# Antibody variants against a rhodanese-like domain

The target was a rhodanese-like domain-containing protein from Gammaproteobacteria: MSVNWISPAQFSELNLSLKNDILCLDIRSEQEHQLSHIPGSCLVTPHNIAHVRAESLLVYCQSGIRTERLSQTLENLQNKQIYLLEGGLDAWKAKGMKTQG

The starting binder was an antibody Fv: VH: EVQLQESGPSLVKPSQTLSLTCSVTGDSVTKRMNSWIRKFPGNKLEYMGYISTRGKVNYHPSLKSRISITRDTSKNQHYLQLSSVTTEDTATYYCANGGLEYWGEGTLVTVSA VL: DIVLTQSPATLSVTPGDSVSLSCRASQSVELNLHWYQQKSHESPRLLIKYASMLNSGIPSRFSGSGSGTDFTLSINSVETEDFGMYFCQQDLSDNPTFGGGTKLEIK

Backbone model:
Amino acid sequence: MSVNWISPAQFSELNLSLKNDILCLDIRSEQEHQLSHIPGSCLVTPHNIAHVRAESLLVYCQSGIRTERLSQTLENLQNKQIYLLEGGLDAWKAKGMKTQG
Amino acid sequence: EVQLQESGPSLVKPSQTLSLTCSVTGDSVTKRMNSWIRKFPGNKLEYMGYISTRGKVNYHPSLKSRISITRDTSKNQHYLQLSSVTTEDTATYYCANGGLEYWGEGTLVTVSA
Amino acid sequence: DIVLTQSPATLSVTPGDSVSLSCRASQSVELNLHWYQQKSHESPRLLIKYASMLNSGIPSRFSGSGSGTDFTLSINSVETEDFGMYFCQQDLSDNPTFGGGTKLEIK
């Protein structure tokens, strides 16, 4: 219930106000983040996700698989709306969406 | 509360296909990655593969030609098939979720003539 | 395959001792290293996830540390119910692997 998958296409179709309220969290390594990441995303570890103050989160990894493995830990977070990026950064790039790095 | 339970034959003959079922309660097989793991005699654990929430599979490279992991969302079950078994496939087989937080009880499968 | 090497293979201790179990990875697994306990005739039990996060319901005498290639599971003041096998497991790659295990046994 509190954790839902969203594709890059679905994310891009959100209205701007909702999209601007979503904080993107990169659960990859610092090295992966530095090479390429979603603009404005924060690099996090599983240990510090609970301390993020934003109410709505988009969590991603490279392909989505690391995110799937973390999903039970994420579901235990209270009072947050959590989206998991389908296909991770790979799918984001394949859809032609902007990256920074 | 999430519970997983393996079921299937305890004895399989060489060259046959081993077929196991994992029945899941307290969660949906479409909300979590589902995994199969086996433990050989001698306490050696091997991760066999997974099926993702979107139905994508990935298998251990040494098993790739013989393994199939599938699911039936209406029954809330996922399945392991391992073809062309040999005595080296004798092991206790476990199903688990993707983060391996919840494990089934395990089922011993002996491959013997 | 990422090989996880656990040492020692067997550790004999008296209840009340404090112990450390080692897991070394053949290449960096970052923080994607998890620890399991398996007692005879039981399924594996997740103790520590992501190197140092204590799983729900696990006693605080268990702790984990490390990152990259070198990881440690520590048990402060071993209790009689702690004897059994301990395995590390990585899932950074799409081909997760387990260590060979450490047997914790009573001296």

The site centred on a helical stretch of the target, from Ile65 to Glu75. The heavy chain lay along target Ile65, Glu68, Arg69, Gln72 and Glu75 and reached loop residue Glu86. The light chain covered the target's Thr45–His47 loop and also met Arg69, Leu70 and Thr73.

Every structure and binding effect described here was computed, not measured. Numbering runs sequentially along each chain. Each variant was built on and compared with the incumbent, the best design up to that point.

## The CDR3 loops and their neighbours

Heavy-chain p.Gly98Arg/p.Gly99Ala had a strongly negative predicted effect, and the starting design remained the incumbent. Both CDR-H3 glycines had grazed target Arg69, and without them the antibody could not be placed reliably. A bulky positive side chain beside another arginine was a plausible cause, though the changes were not separated.

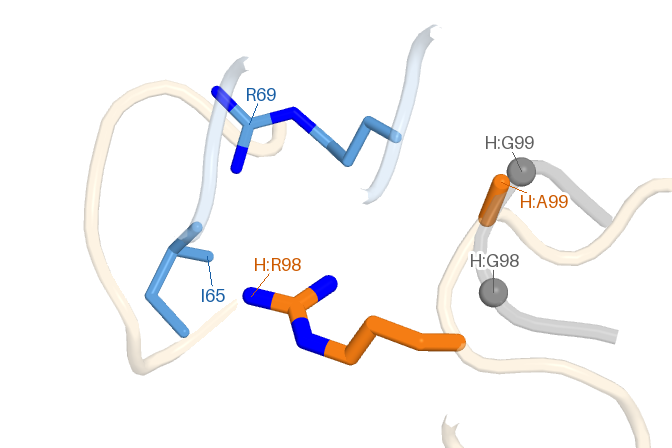
Heavy-chain p.Gly98Arg/p.Gly99Ala near target Ile65 and Arg69, with old side chains gray, new ones orange and target residues blue. Only one of the repeated predictions is pictured each time, with dashes for its possible hydrogen bonds; the discussion ignores those that don't recur across predictions.

Light-chain p.Leu92Phe/p.Ser93Gln was expected to be a weaker binder and was dropped. Leu92 had brushed target Arg66 and Arg69, whereas phenylalanine found no lasting partner. Gln93 kept serine's backbone hydrogen bond to Arg69, so the larger side chains added no evident contact.

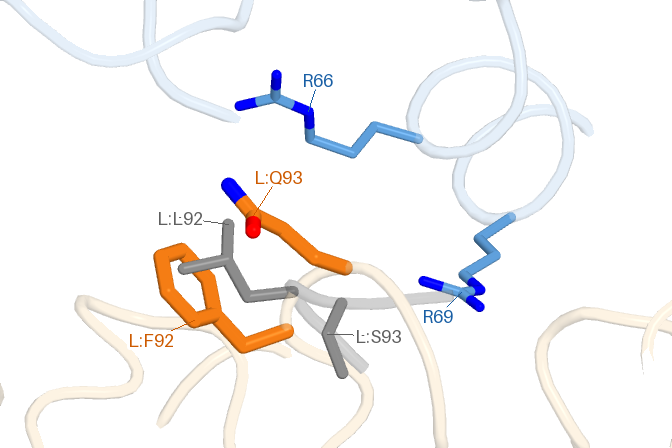
Light-chain p.Leu92Phe/p.Ser93Gln beside target Arg66 and Arg69.

Heavy-chain p.Tyr102Ile with light-chain p.Glu30Asn was predicted to be deleterious and was not kept. Tyr102 had rested against target Gln72, a contact the shorter isoleucine did not maintain, and heavy-chain Met33 came away from target Glu68. Light-chain residue 30 only skimmed target Ser29 either way, making the lost aromatic contact the likelier explanation.

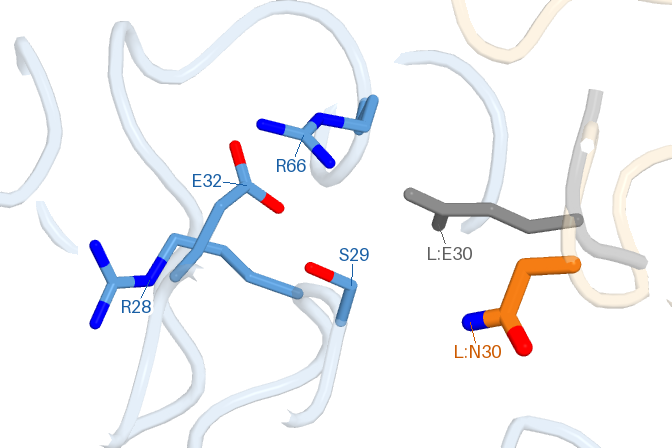
Light-chain p.Glu30Asn near target Arg28, Ser29, Glu32 and Arg66.

For light-chain p.Leu92Asp/p.Pro96Asp, the predicted effect was negative, leaving the incumbent in place. Asp96 turned proline's marginal contact with target Arg69 into a salt bridge, while Asp92 lost leucine's faint contacts with target Arg66 and Arg69. Stripping water from new charges, or losing proline's rigidity, may have cost more than the bridge returned.

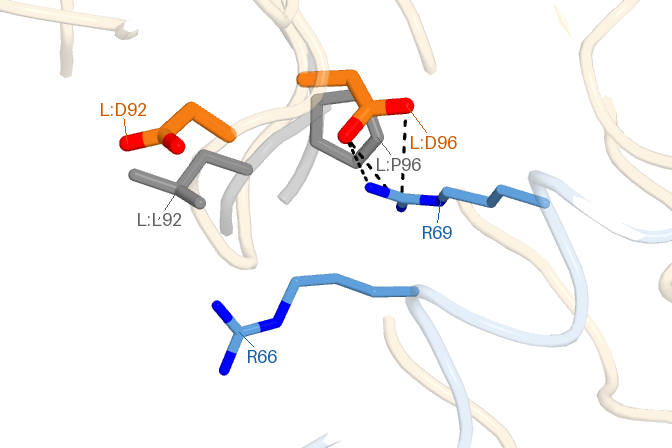
Light-chain p.Leu92Asp/p.Pro96Asp with target Arg66 and Arg69.

Heavy-chain p.Arg54Gly/p.Gly99Ala was predicted to be beneficial and became the incumbent. Alanine's methyl group settled against target Arg69, which glycine had hardly reached. Gly54 gave up arginine's packing and salt bridge with target Glu86, suggesting that the bridge was dispensable. Meanwhile, heavy-chain Glu101 gained a hydrogen bond to target Gln72 as heavy-chain Arg32 lost its own.

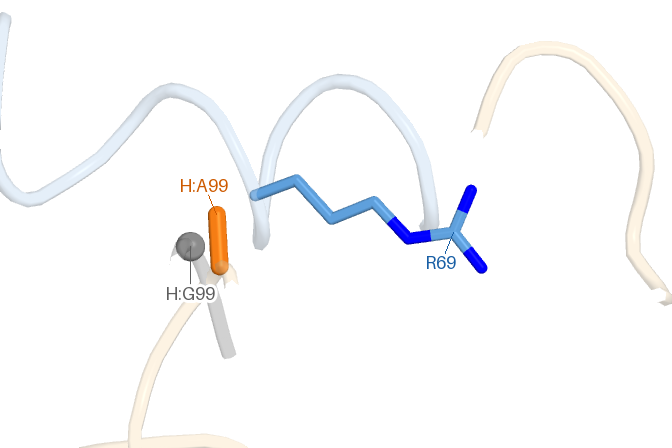
Heavy-chain p.Gly99Ala against target Arg69.

Heavy-chain p.Lys31Ser/p.Glu101Asp was expected to be a much weaker binder and was discarded. Aspartate, a carbon shorter than glutamate, still touched target Gln72 but no longer hydrogen-bonded to it. Neither residue at position 31 had a steady partner, and light-chain Asp91 gained a salt bridge to target Arg69. These shifts did not account for so large a predicted loss.

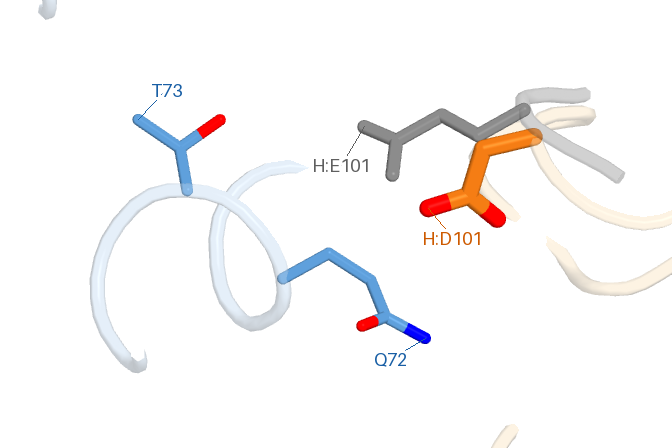
Heavy-chain p.Glu101Asp near target Gln72 and Thr73.

## CDR-H2 and the Ile65–Glu68 surface

The predicted effect of heavy-chain p.Ser52Leu was positive, and the change was carried forward. Serine had scarcely reached target Ile65 and Glu68. Leucine lay against both, probably suiting the nonpolar isoleucine and the carbon stem of the glutamate.

Elsewhere in the heavy chain, Lys31 gained a salt bridge to target Glu75 and Tyr50 a hydrogen bond to target Arg69. Met33 withdrew from target Ile65 and Glu68, and Glu101 lost its hydrogen bond to target Gln72, so that bond did not appear essential.

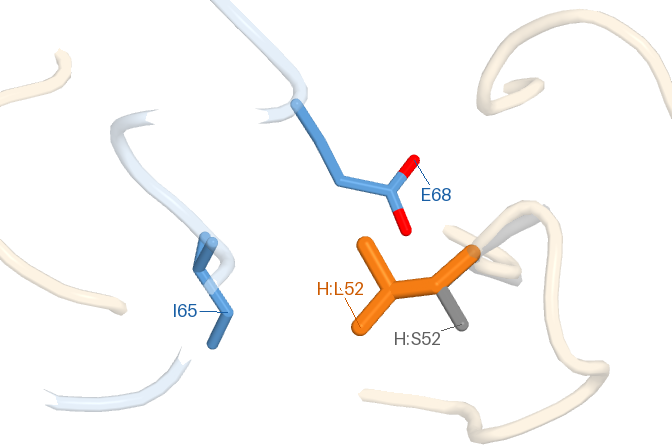
Heavy-chain p.Ser52Leu beside target Ile65 and Glu68.

Heavy-chain p.Thr53Ser/p.Gly54Leu was expected to be a stronger binder and took over as incumbent. Serine gave up threonine's packing against target Glu68, but kept the side-chain and backbone hydrogen bonds to it and added one to target Trp5. Where glycine had offered almost nothing, Leu54 nestled against target Trp5 and Glu86. Heavy-chain Met33 also returned to Glu68, adding a backbone hydrogen bond. Either change, or both, could have supplied the gain.

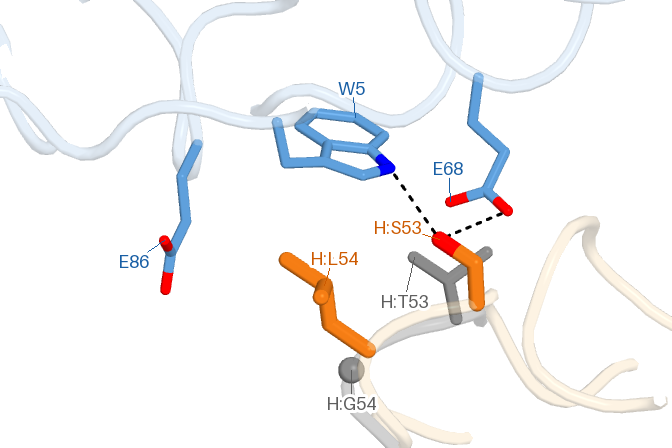
Heavy-chain p.Thr53Ser/p.Gly54Leu among target Trp5, Glu68 and Glu86.

Combining heavy-chain p.Leu52Tyr with light-chain p.Lys49Thr was predicted to be strongly deleterious, so neither was retained. Tyrosine kept leucine's contact with target Ile65 but not with Glu68, perhaps because a flat ring fitted less well. In the light-chain framework, a hydrogen bond from Lys49 to target Thr73 gave way to one from Thr49 to target Arg69. Light-chain Glu30 moved away from the like-charged target Glu32, but any relief was insufficient.

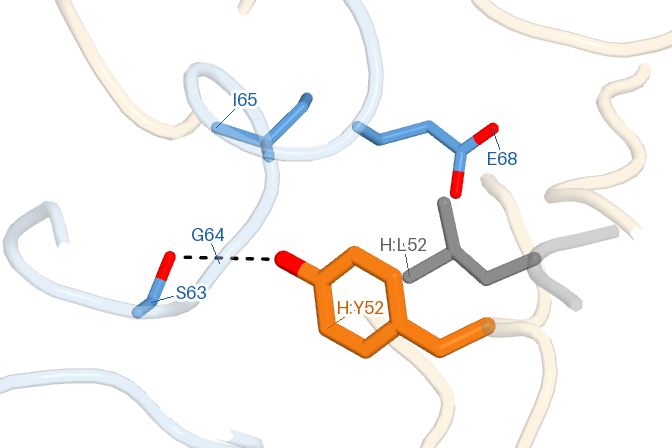
Heavy-chain p.Leu52Tyr near target Ser63, Gly64, Ile65 and Glu68.

## CDR-H1 and CDR-L3 along the helix

Heavy-chain p.Arg32Gly/p.Met33Glu had a large negative predicted effect and was set aside. Arg32 had hydrogen-bonded to target Ser71, lain along Gln72 and Glu75, and formed a salt bridge with Glu75. Met33 had covered target Glu68 and Arg69. The variant yielded no dependable binding geometry, plausibly because it both removed an anchor and brought a negative charge near Glu68.

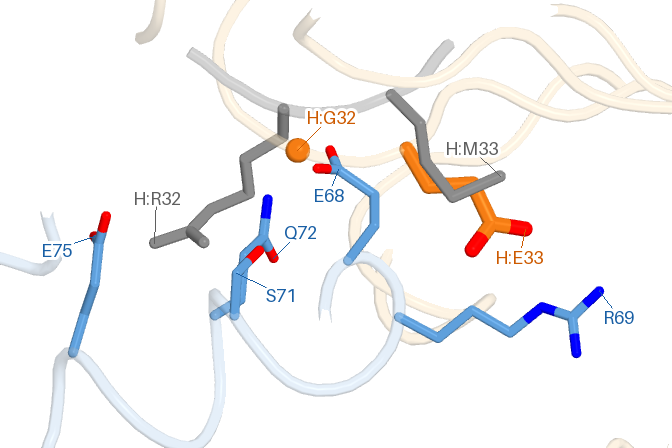
Heavy-chain p.Arg32Gly/p.Met33Glu along target Glu68, Arg69, Ser71, Gln72 and Glu75.

With light-chain p.Asp91Leu/p.Asp94Trp came a negative predicted effect, and the incumbent stood. Leu91 preserved aspartate's packing and backbone hydrogen bond with target Arg69. Trp94 lay against target Ser63 and Ile65, where aspartate had made only glancing contacts with Ile65 and Arg69.

Light-chain Tyr50 and Leu92 gained hydrogen bonds to target Arg69, while heavy-chain Tyr50 traded its own for contact with target Ile65. The contacts gave no clear explanation, though removing acids near an arginine may have weakened electrostatic attraction.

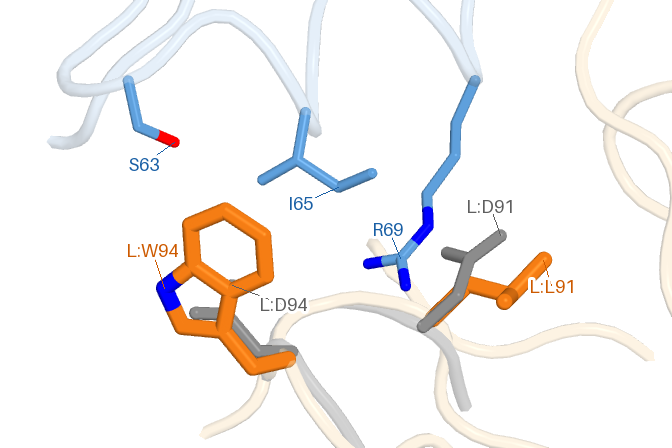
Light-chain p.Asp91Leu/p.Asp94Trp with target Ser63, Ile65 and Arg69.

## The Trp5 edge and the Arg69 centre

Heavy-chain p.Ser53Lys/p.Tyr102Trp was expected to be a far weaker binder and went no further. Lysine touched target Trp5 and kept the backbone bond to Glu68, but lost serine's side-chain hydrogen bonds to both. Trp102 only grazed target Gln72, to which tyrosine had been hydrogen-bonded, although heavy-chain Glu101 regained its bond there. Heavy-chain Leu54 left target Trp5, and heavy-chain Lys31 lost its bridge to target Glu75. The larger residues may have disturbed both ends of the patch.

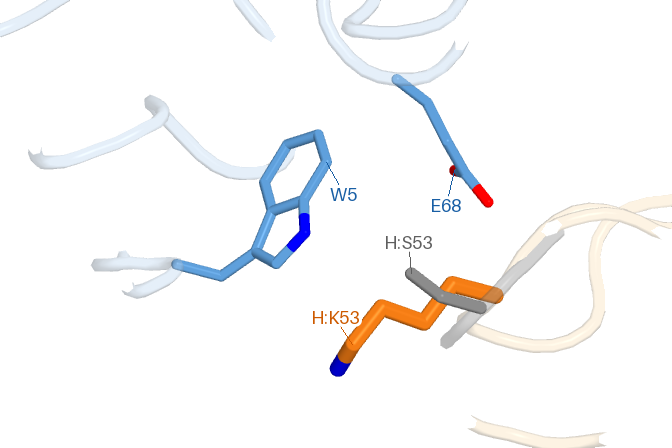
Heavy-chain p.Ser53Lys beside target Trp5 and Glu68.

Heavy-chain p.Leu54Met plus light-chain p.Asp91Trp was predicted to be deleterious and was not adopted. Methionine, more flexible than leucine, held neither target Trp5 nor Glu86. Trp91 reproduced aspartate's contacts with target Arg69, but without the charge. The hydrogen bonds from heavy-chain Ser53 to Trp5 and heavy-chain Tyr50 to Arg69 also vanished. Together these losses apparently outweighed the separation of light-chain Glu30 from target Glu32.

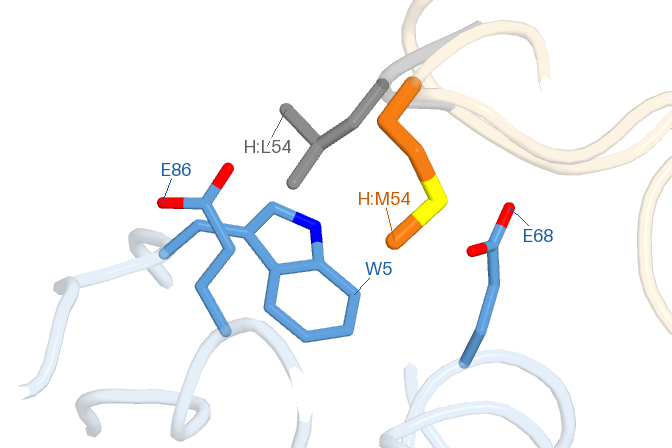
Heavy-chain p.Leu54Met near target Trp5, Glu68 and Glu86.

Heavy-chain p.Ala99Gly had a negative predicted effect, so alanine stayed. Restoring glycine reduced snug packing against target Arg69 to a passing touch. Made alone, this change isolated the value of alanine's methyl group, which probably filled a small gap and may also have steadied the loop.

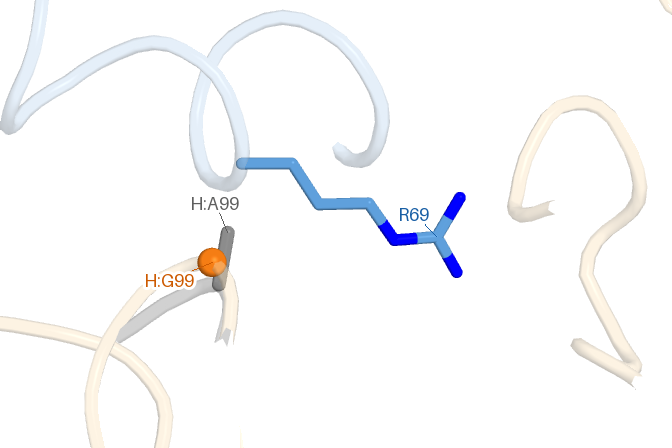
Heavy-chain p.Ala99Gly next to target Arg69.

## The flanks of the site

Heavy-chain p.Leu52Gly/p.Glu101Val was expected to be a weaker binder and did not displace the incumbent. Glycine lost leucine's contact with target Ile65 and hardly met Glu68, while heavy-chain Tyr50 took up Ile65 and released its hydrogen bond to target Arg69. Val101 still lay against target Gln72, as glutamate had. The emptied position 52 was the likelier cause, given the earlier predicted gain from leucine alone.

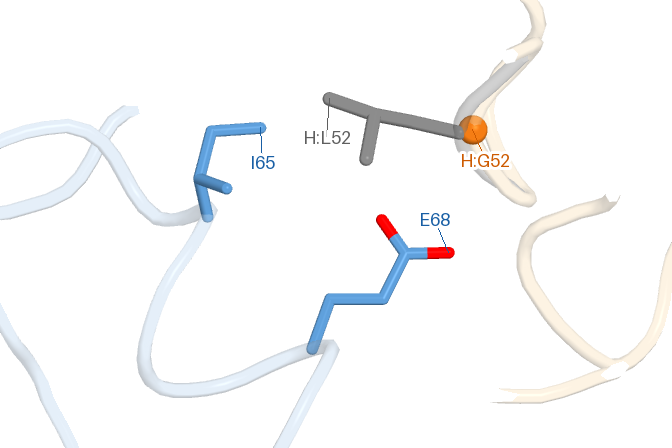
Heavy-chain p.Leu52Gly beside target Ile65 and Glu68.

For heavy-chain p.Ser53Asn with light-chain p.Leu31Tyr, the predicted effect was negative, and the incumbent was kept. Tyr31 retained leucine's contacts with target Thr45 and His47, adding Pro46 and a hydrogen bond to the backbone of target Ile27. Asn53 touched target Trp5 and Glu68 and kept the backbone bond, but lacked serine's side-chain hydrogen bonds. Heavy-chain Leu54 again slipped off Trp5, suggesting that losses here outweighed the wider light-chain contact.

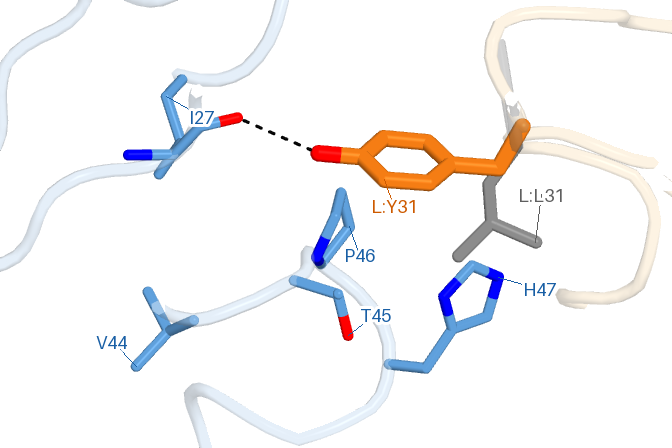
Light-chain p.Leu31Tyr among target Ile27, Val44, Thr45, Pro46 and His47.

## What the target wants from a binder

The best design carried heavy-chain p.Ser52Leu/p.Thr53Ser/p.Arg54Leu/p.Gly99Ala and the original light chain. It was expected to be a much stronger binder than the start, and its interface was modelled with confidence.

Its sequence was: VH: EVQLQESGPSLVKPSQTLSLTCSVTGDSVTKRMNSWIRKFPGNKLEYMGYILSLGKVNYHPSLKSRISITRDTSKNQHYLQLSSVTTEDTATYYCANGALEYWGEGTLVTVSA VL: DIVLTQSPATLSVTPGDSVSLSCRASQSVELNLHWYQQKSHESPRLLIKYASMLNSGIPSRFSGSGSGTDFTLSINSVETEDFGMYFCQQDLSDNPTFGGGTKLEIK

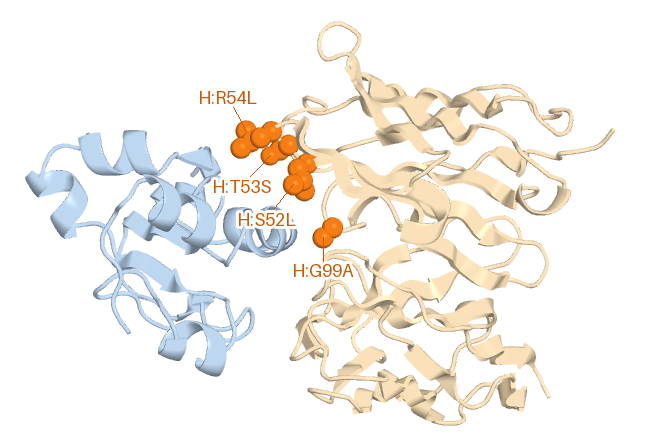
The whole final complex, with the target pale blue, the binder pale orange and side chains that differ from the start as orange spheres.

The predictions favored modest, well-fitted heavy-chain side chains. The clearest cases, each isolated by a single change, were Leu52 against target Ile65 and Glu68, and Ala99 against target Arg69. Support for a small hydroxyl at heavy-chain position 53, bonding to target Trp5 and Glu68, and for leucine at 54, against Trp5 and Glu86, came only from paired changes.

They also favored keeping the inherited contacts. In the heavy chain, these were positive Arg32 at target Glu75, nonpolar Met33 across target Glu68 and Arg69, and Glu101 and Tyr102 at target Gln72. In the light chain, Asp91 and the Ser93 backbone held target Arg69, and Lys49 bonded to target Thr73. Light-chain Leu31, Tyr50, Ser52 and Met53 covered the target's Thr45–His47 loop, though only Leu31 was varied.

The predictions argued against stripping the heavy-chain Arg32–Met33 pair, enlarging heavy-chain position 53, or placing arginine at heavy-chain position 98. Variants that added aromatic bulk or extra acids to CDR-L3 also had negative predicted effects. Around target Arg69, a close fit appeared to matter more than an additional salt bridge or a larger side chain.